The target was a helix-turn-helix domain-containing protein from Azospirillum.

Target sequence: MGDSANGRGGKPHGEALADDMLEGAEQIGAFMGLKPRQVYHLQDKLPVFQIGAKLFARKSTIVRWIAEQEGRAAQ

Starting binder sequence: GGESELERKMRILPRLYREAKRIAERVAERLVRRYGVEVDEDDAVREAKRLVRELVRRAGLPENKNVLAAAAEIVARERIRRLLRERAAAQ

In silico complex, binder last:
């Protein structure tokens, strides 16, 4: 009769930065299906940022960026 | 001819995203309809991810599995939360 709702309903995606963060071209590439060299080659077009000599990206930012490309491509 | 492999890969991701989004939205809508405010977001995420991974497997594009599974998770959670907010606002 009364199954409780789980306790997660109040938190948005990205509850921990470490869970949503990709560090380095290898992790970003593995996430996006790109080789690390491709990540470096495209870094000025990808939603990545640099701290020191290393690239970082949020998974959620990458997904949002892909959604924007989908709306633009319309194909 | 005329398009690098990299450009081709970047062109394909948005198309797969559209399909993954559709899948995740349908799963979320079905579960909210059945369970209302008692919906378990994690069940919706698991089912959406499974279906999206199957889509990627059948398409033969395993390199896109991780990003599309993440997209399915994000879309499913956002859809559930939006649907529940809309129900609350309609009261």
């Amino acid at each position: 009769m009364g199954d409780s709702a789980n306790g997660r309903g109040g938190k948005p995606h990205g509850e921990a930065l470490a869970d949503d963060m990709l560090e380095g071209a290898e992790q970003i590439g593995a996430f996006m299906g790109l080789k690390p060299r491709q990540v470096y080659h495209l870094q000025d077009k990808l939603p990545v940022f640099q701290i020191g000599a290393k690239l970082f990206a949020r998974k959620s930012t990458i997904v949002r960026w892909i959604a924007e490309q989908e709306g633009r491509a319309a194909q | 001819g005329g398009e690098s492999e990299l450009e081709r890969k970047m062109r394909i991701l948005p198309r797969l995203y559209r399909e993954a989004k559709r899948i995740a939205e349908r799963v979320a809508e079905r579960l909210v309809r059945r369970y209302g405010v008692e919906v378990d977001e994690d069940d919706a995420v698991r089912e959406a991810k499974r279906l999206v991974r199957e889509l990627v497997r059948r398409a033969g594009l395993p390199e896109n599995k991780n990003v599309l599974a993440a997209a399915a998770e994000i879309v499913a959670r956002e859809r559930i939360r939006r649907l529940l907010r809309e129900r609350a606002a309609a009261q």

Every structure and effect on binding described here came from computational prediction, and none was measured.

## Candidate 1: Met10Leu and Lys21Arg

In the starting binder's first helix, Met10 lay against target Trp65, while Lys21 had no lasting partner on the target. With both changed, predicted binding was stronger, and this design became the incumbent. Leu10 packed against target Leu42 instead, and Arg21 formed a salt bridge with target Glu70. The new charge pair was a plausible source of the gain, though the two changes were not separated here.

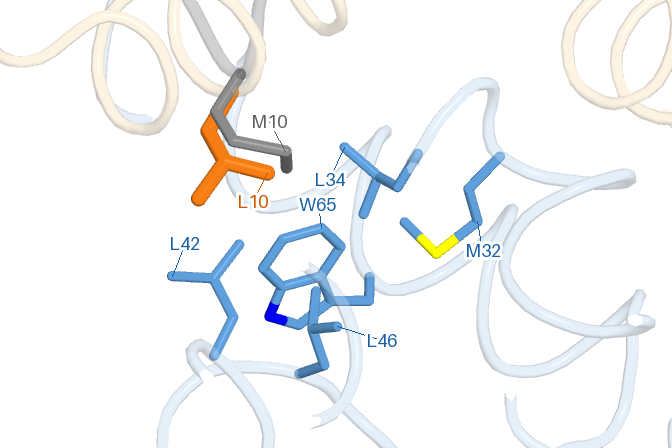
Met10Leu is shown near target Leu34, Leu42 and Trp65, with the old side chain gray, the new one orange and target residues blue. In every panel, a dashed line is a polar contact in that particular model; the description keeps to bonds found in a majority of the models.

## Candidate 2: Pro14Ile

Binder Pro14, within the first helix, rested on target Gln69 and Glu70. Isoleucine there was predicted to stabilize the complex greatly, and the change was carried forward. Ile14 kept the same partners, while binder Leu6 gained packing on target Leu34 and binder Lys9 a hydrogen bond to target Gln38. Isoleucine offers more nonpolar surface and restores the backbone NH that proline lacks, so it probably seated the whole helix better.

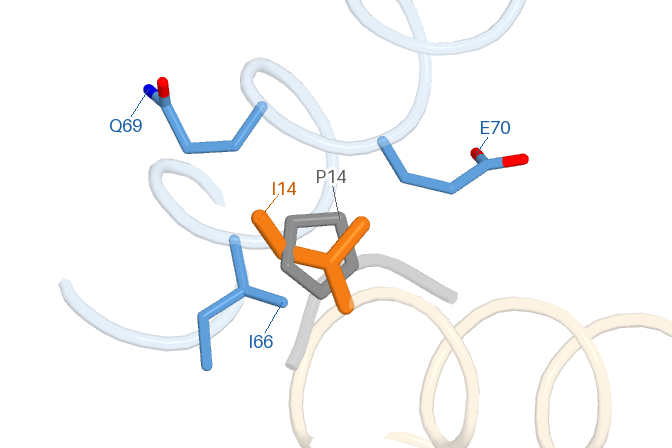
Pro14Ile is shown beside target Ile66, Gln69 and Glu70.

## Candidate 3: Ala70Glu

Ala70, in the binder's third helix, touched target Phe31. Glutamate left predicted binding about level, and the incumbent stayed. The longer side chain kept Phe31 and reached target Lys59 and Val63, but also came near the negative charge of target Asp20. Added packing and repulsion may have offset each other.

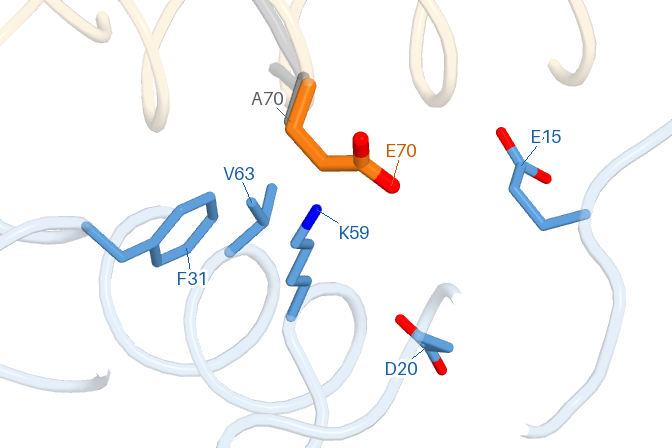
Ala70Glu is shown with target Asp20, Phe31, Lys59 and Val63.

## Candidate 4: Val37Ser

Val37 sat in a binder loop, without steady contact with the target. Serine was expected neither to help nor to hurt, and was not kept. It found no partner either, so the switch from nonpolar to polar presumably had little bearing on the interface.

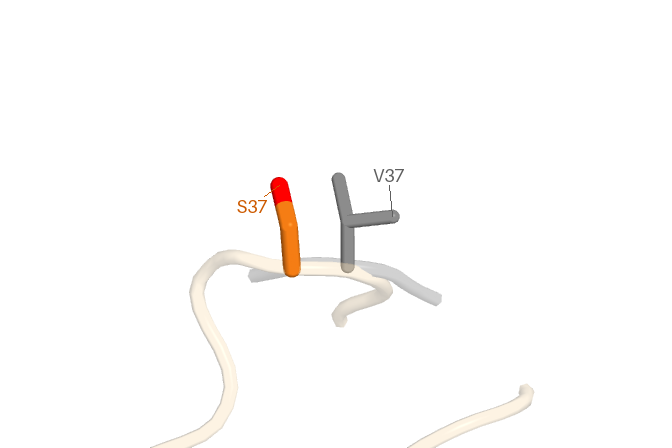
Val37Ser is shown with no target residue close enough to draw.

## Candidate 5: Leu6Val

Near the start of the first helix, binder Leu6 lay among target Leu34, Gln38, His41 and Leu42. The valine variant was about as good a predicted binder as the incumbent, which stayed. The shorter side chain retained only Gln38 and Leu42, while binder Leu10 picked up target Trp65. Leucine's full reach seemed dispensable here.

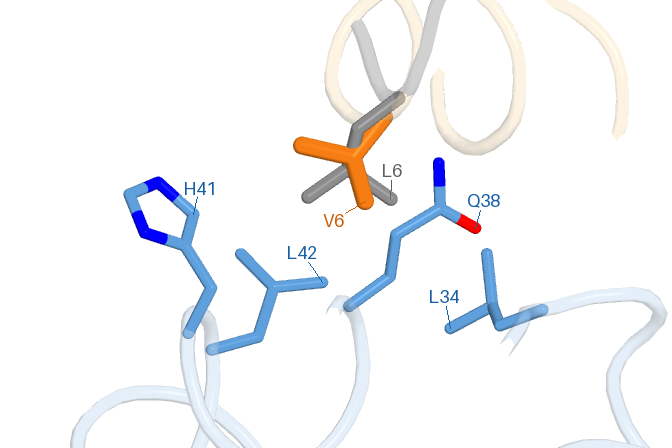
Leu6Val is shown among target Leu34, Gln38, His41 and Leu42.

## Candidate 6: Leu13Ile and Ile14Ser

Binder Leu13 packed on target Ile66, and its neighbor Ile14 on target Gln69 and Glu70. Together the changes made predicted binding much weaker, and both were dropped. Ile13 still met Ile66, but Ser14 held only Glu70. Farther along the helix, binder Leu6 lost target Leu34, binder Lys9 lost its hydrogen bond to target Gln38, and binder Leu10 traded target Leu42 for Trp65. The helix had apparently shifted, though this pair alone could not show which change was responsible.

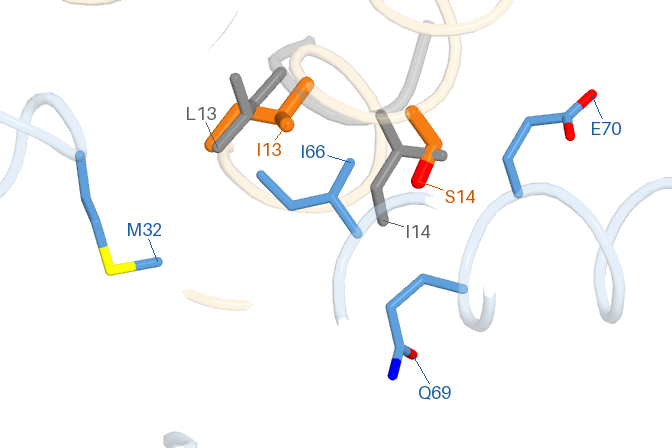
Leu13Ile and Ile14Ser are shown near target Ile66, Gln69 and Glu70.

## Candidate 7: Leu6Glu

This change put a charge in place of binder Leu6, which contacted target Leu34, Gln38, His41 and Leu42. Predicted binding hardly moved, so leucine remained. Glu6 packed on Gln38 and Leu42 and hydrogen-bonded to His41. Binder Glu5 also bonded to Gln38, and binder Leu10 gained target Trp65. On this partly polar patch, hydrogen bonds could apparently stand in for some nonpolar packing.

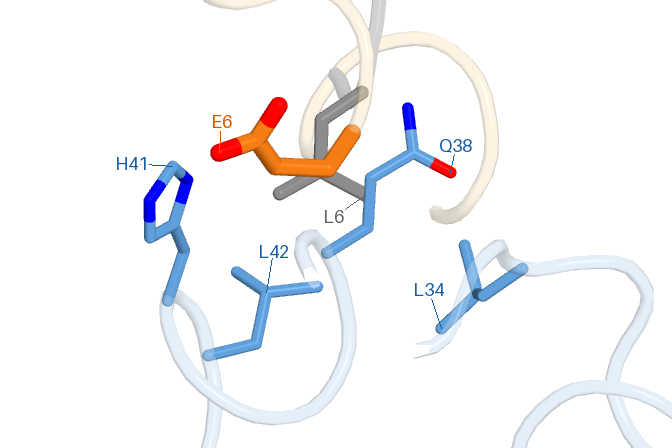
Leu6Glu is shown with target Leu34, Gln38, His41 and Leu42.

## Candidate 8: Leu10Met

Binder Leu10, which touched target Leu42, was returned to its original methionine. The complex was predicted to be about equally stable, and the incumbent kept leucine. Met10 spanned target Leu34, Leu42 and Trp65, so either flexible nonpolar side chain seemed to suit this hydrophobic patch. That hinted that Arg21 had supplied the gain in candidate 1, although position 14 had changed since then.

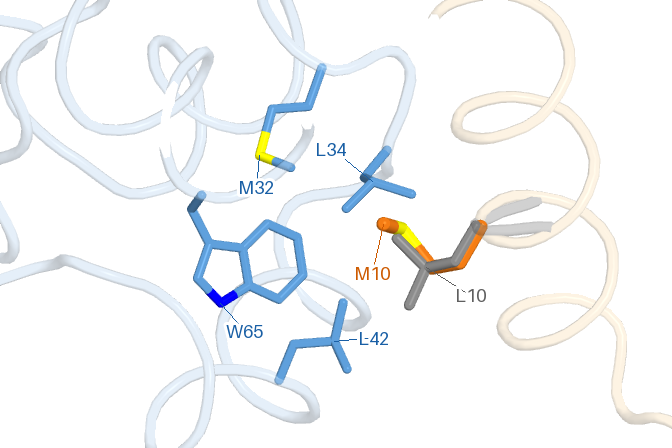
Leu10Met is shown near target Leu34, Leu42 and Trp65, with the old binder laid onto the new pose.

## Candidate 9: Glu63Gln

Glu63, in the binder's third helix, lay against Gly33 in a target loop. Removing its charge made no clear difference to predicted binding, and the change was not adopted. Gln63, of nearly the same shape, made the same contact, suggesting that the charge mattered little.

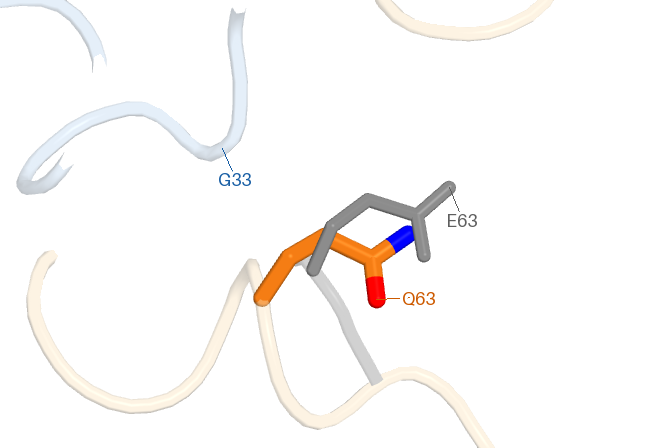
Glu63Gln is shown next to target Gly33.

## Candidate 10: Lys9Glu

Binder Lys9 packed on target Leu34 and hydrogen-bonded to target Gln38. Reversing its charge was expected to hurt, so lysine stayed. Glu9 still bonded to Gln38 but no longer covered Leu34. Lysine's longer hydrocarbon stem probably supplied packing that glutamate could not.

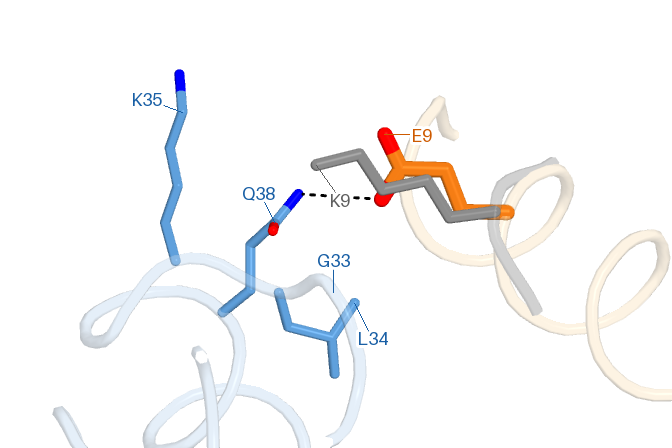
Lys9Glu is shown near target Leu34, Lys35 and Gln38.

## Candidate 11: Leu10Tyr and Glu63Asn

Binder Leu10 rested on target Leu42, and binder Glu63 on target Gly33. The double variant was a far poorer predicted binder and was set aside. Tyr10 left Leu42 for target Trp65 and Gln69, hydrogen-bonding to the latter, while Asn63 only grazed the target from Ala30 to Gly33. Binder Leu6 and Lys9 both lost target Leu34. The bulky ring may have displaced the first helix, or asparagine may have been too short, but neither change was tested alone.

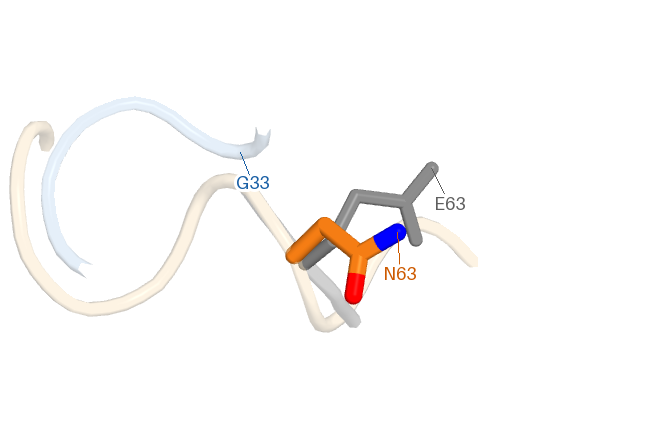
Glu63Asn is shown beside target Gly33.

## Candidate 12: Ile14Ser

Binder Ile14, packed on target Gln69 and Glu70, was now changed to serine by itself. This was predicted to destabilize the complex severely, and isoleucine was retained. Ser14 touched only Glu70. Binder Leu6 and Lys9 lost their hold on target Gln38, and Lys9 also lost target Leu34, although binder Leu10 gained target Trp65. Serine was thus enough to explain a loss like that of candidate 6, probably because a small polar side chain could not support the helix against the target.

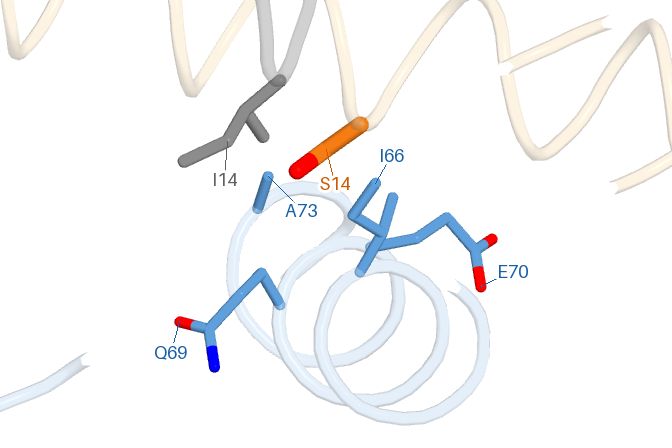
Ile14Ser is shown near target Ile66, Gln69, Glu70 and Ala73.

## Candidate 13: Tyr17Leu

Tyr17, in the binder's first helix, lay across target Ile66, Ala67 and Glu70. With leucine, predicted binding was far weaker, and the incumbent stood. The new residue could not be placed reliably against the target, so its contacts offered no explanation. One inference was that nonpolar character alone could not replace the broad, flat ring.

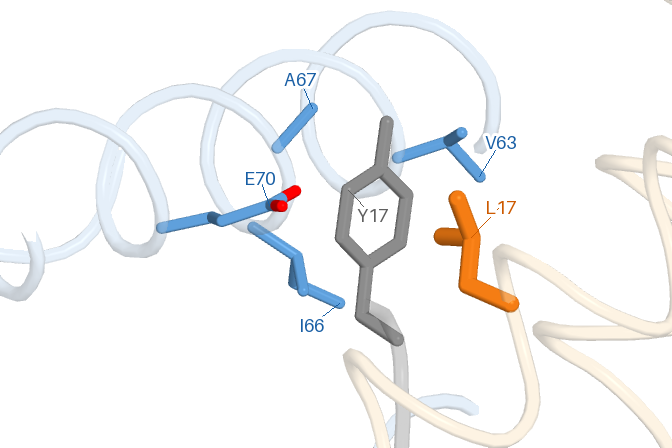
Tyr17Leu is shown with target Val63, Ile66, Ala67 and Glu70.

## Candidate 14: Ala70Glu and Glu78Arg

Both changes fell in the binder's third helix, where Ala70 touched target Phe31 and Glu78 had no steady partner. The pair left predicted binding essentially unchanged and was not carried forward. The new glutamate packed on target Phe31, Lys59 and Val63, and Arg78 stayed unengaged. No close approach to target Asp20 appeared this time, which suggested that the extra packing was worth little even without repulsion.

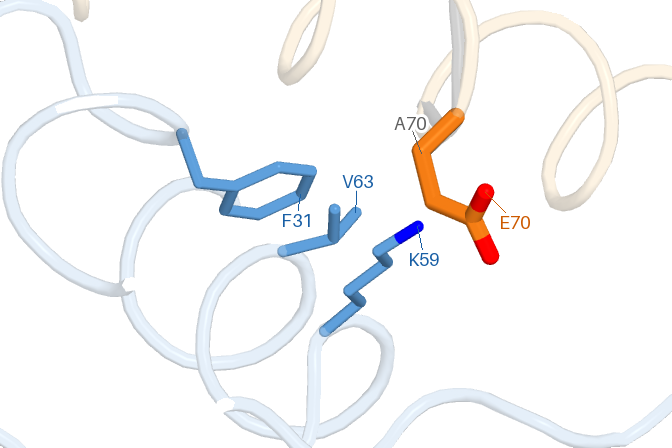
Ala70Glu is shown with target Phe31, Lys59 and Val63.

## Candidate 15: Pro62Ile and Ala69Ser

Neither Pro62 nor Ala69, both in the binder's third helix, made lasting contact with the target. The variant was neither a better nor a poorer predicted binder, and the incumbent remained. The new residues also stayed clear of the target. Unlike Pro14, this proline lay outside the interface, which may be why the same substitution brought no evident gain.

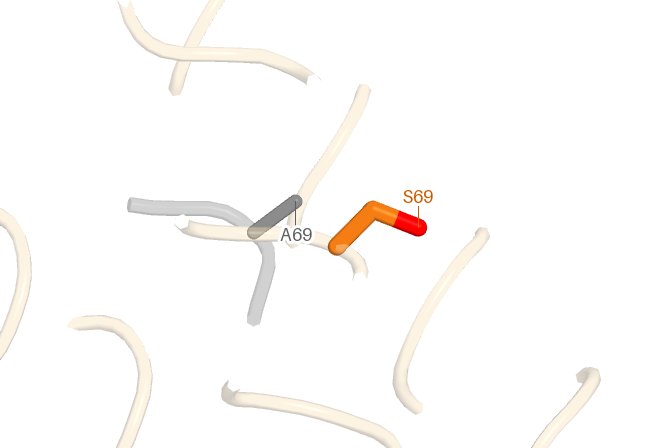
Ala69Ser is shown with no target residue near enough to draw.

## Candidate 16: Glu38Asp and Ala70Glu

Binder Glu38 lay in a loop with no steady target contact, and binder Ala70 rested on target Phe31. These changes had no clear effect on predicted binding, and neither was kept. Asp38 made no lasting contact. The glutamate at 70 again reached target Phe31, Lys59 and Val63 and approached target Asp20, so the site appeared to tolerate a longer side chain without rewarding it.

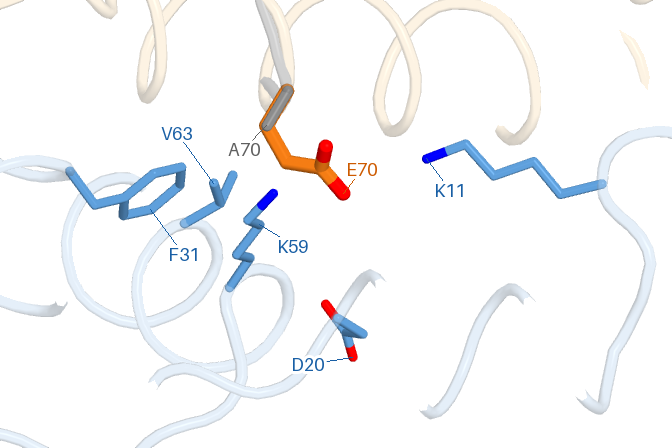
Ala70Glu is shown near target Asp20, Phe31, Lys59 and Val63, with the old binder laid onto the new pose.

## Candidate 17: Ala89Glu

Ala89, near the end of the binder's third helix, had no regular partner on the target. Glutamate was predicted to leave the complex about as stable as before, and was not adopted. It gained no partner, and its charge was presumably too remote to matter.

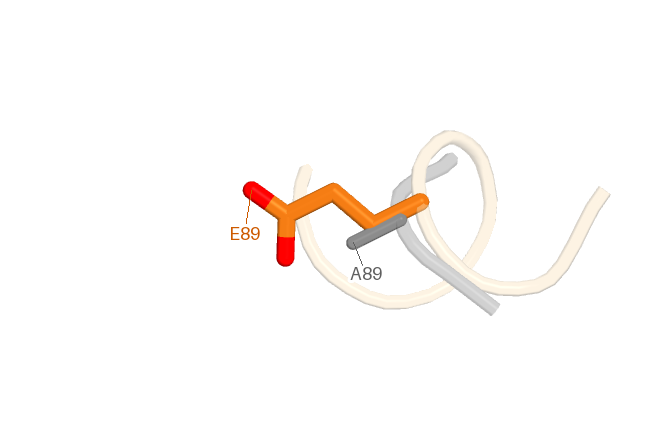
Ala89Glu is shown with the old binder laid onto the new pose and no target residue close enough to draw.

## Candidate 18: Tyr17Asn

Binder Tyr17, spanning target Ile66, Ala67 and Glu70, was changed to a small polar residue. Predicted binding was weaker, and tyrosine stayed. Asn17 reached only Ile66. Both replacements tried here lacked the ring and fell short, which pointed to its size and shape, though the contacts did not explain why leucine fared worse than asparagine.

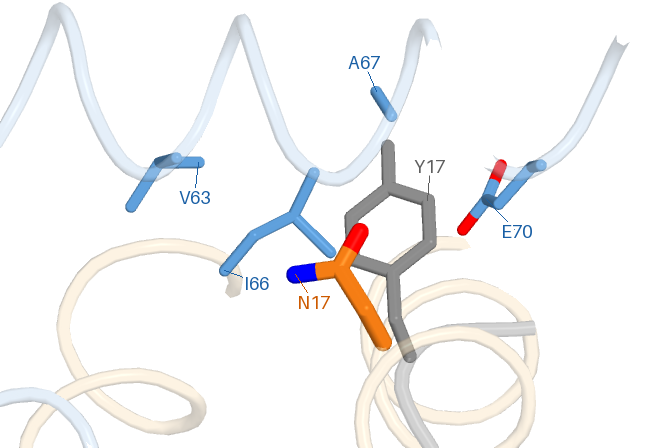
Tyr17Asn is shown with target Val63, Ile66, Ala67 and Glu70.

## What the predictions favored

The best design was candidate 2, carrying Met10Leu, Pro14Ile and Lys21Arg. It was a far better predicted binder than the start, with a confidently modelled interface.

Final binder sequence: GGESELERKLRILIRLYREARRIAERVAERLVRRYGVEVDEDDAVREAKRLVRELVRRAGLPENKNVLAAAAEIVARERIRRLLRERAAAQ

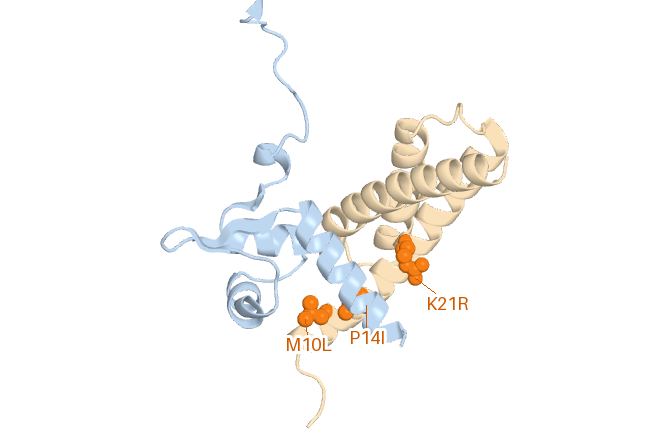
The final complex is shown with the target pale blue, the binder pale orange and the side chains that differ from the start as orange spheres.

The most sensitive positions lay where the binder's first helix met the target from Ile66 to Glu70. The predictions favored a substantial nonpolar side chain at binder position 14, where isoleucine far surpassed proline and serine, and tyrosine's ring at 17. Beside them, binder Leu13 covered target Ile66, and binder Arg18 and Arg21 paired with target Glu70, although none of these was changed alone.

Toward the start of that helix, the predictions favored lysine at 9, long enough to cover target Leu34 while bonding to Gln38. Position 10 accepted leucine or methionine against target Leu42, and position 6 accepted leucine, valine or glutamate.

The binder's third helix supplied the rest of the interface, with Glu63 on target Gly33, Asn66, Val67 and Ala70 on target Phe31, Ala71 on target Val63, and Ile74 on target Ser60 and Val63. Glutamine at 63 and glutamate at 70 were tolerated without predicted benefit, as were the changes tried only outside the interface. The predictions argued against serine or proline at 14, leucine or asparagine at 17, glutamate at 9, and tyrosine at 10 combined with asparagine at 63.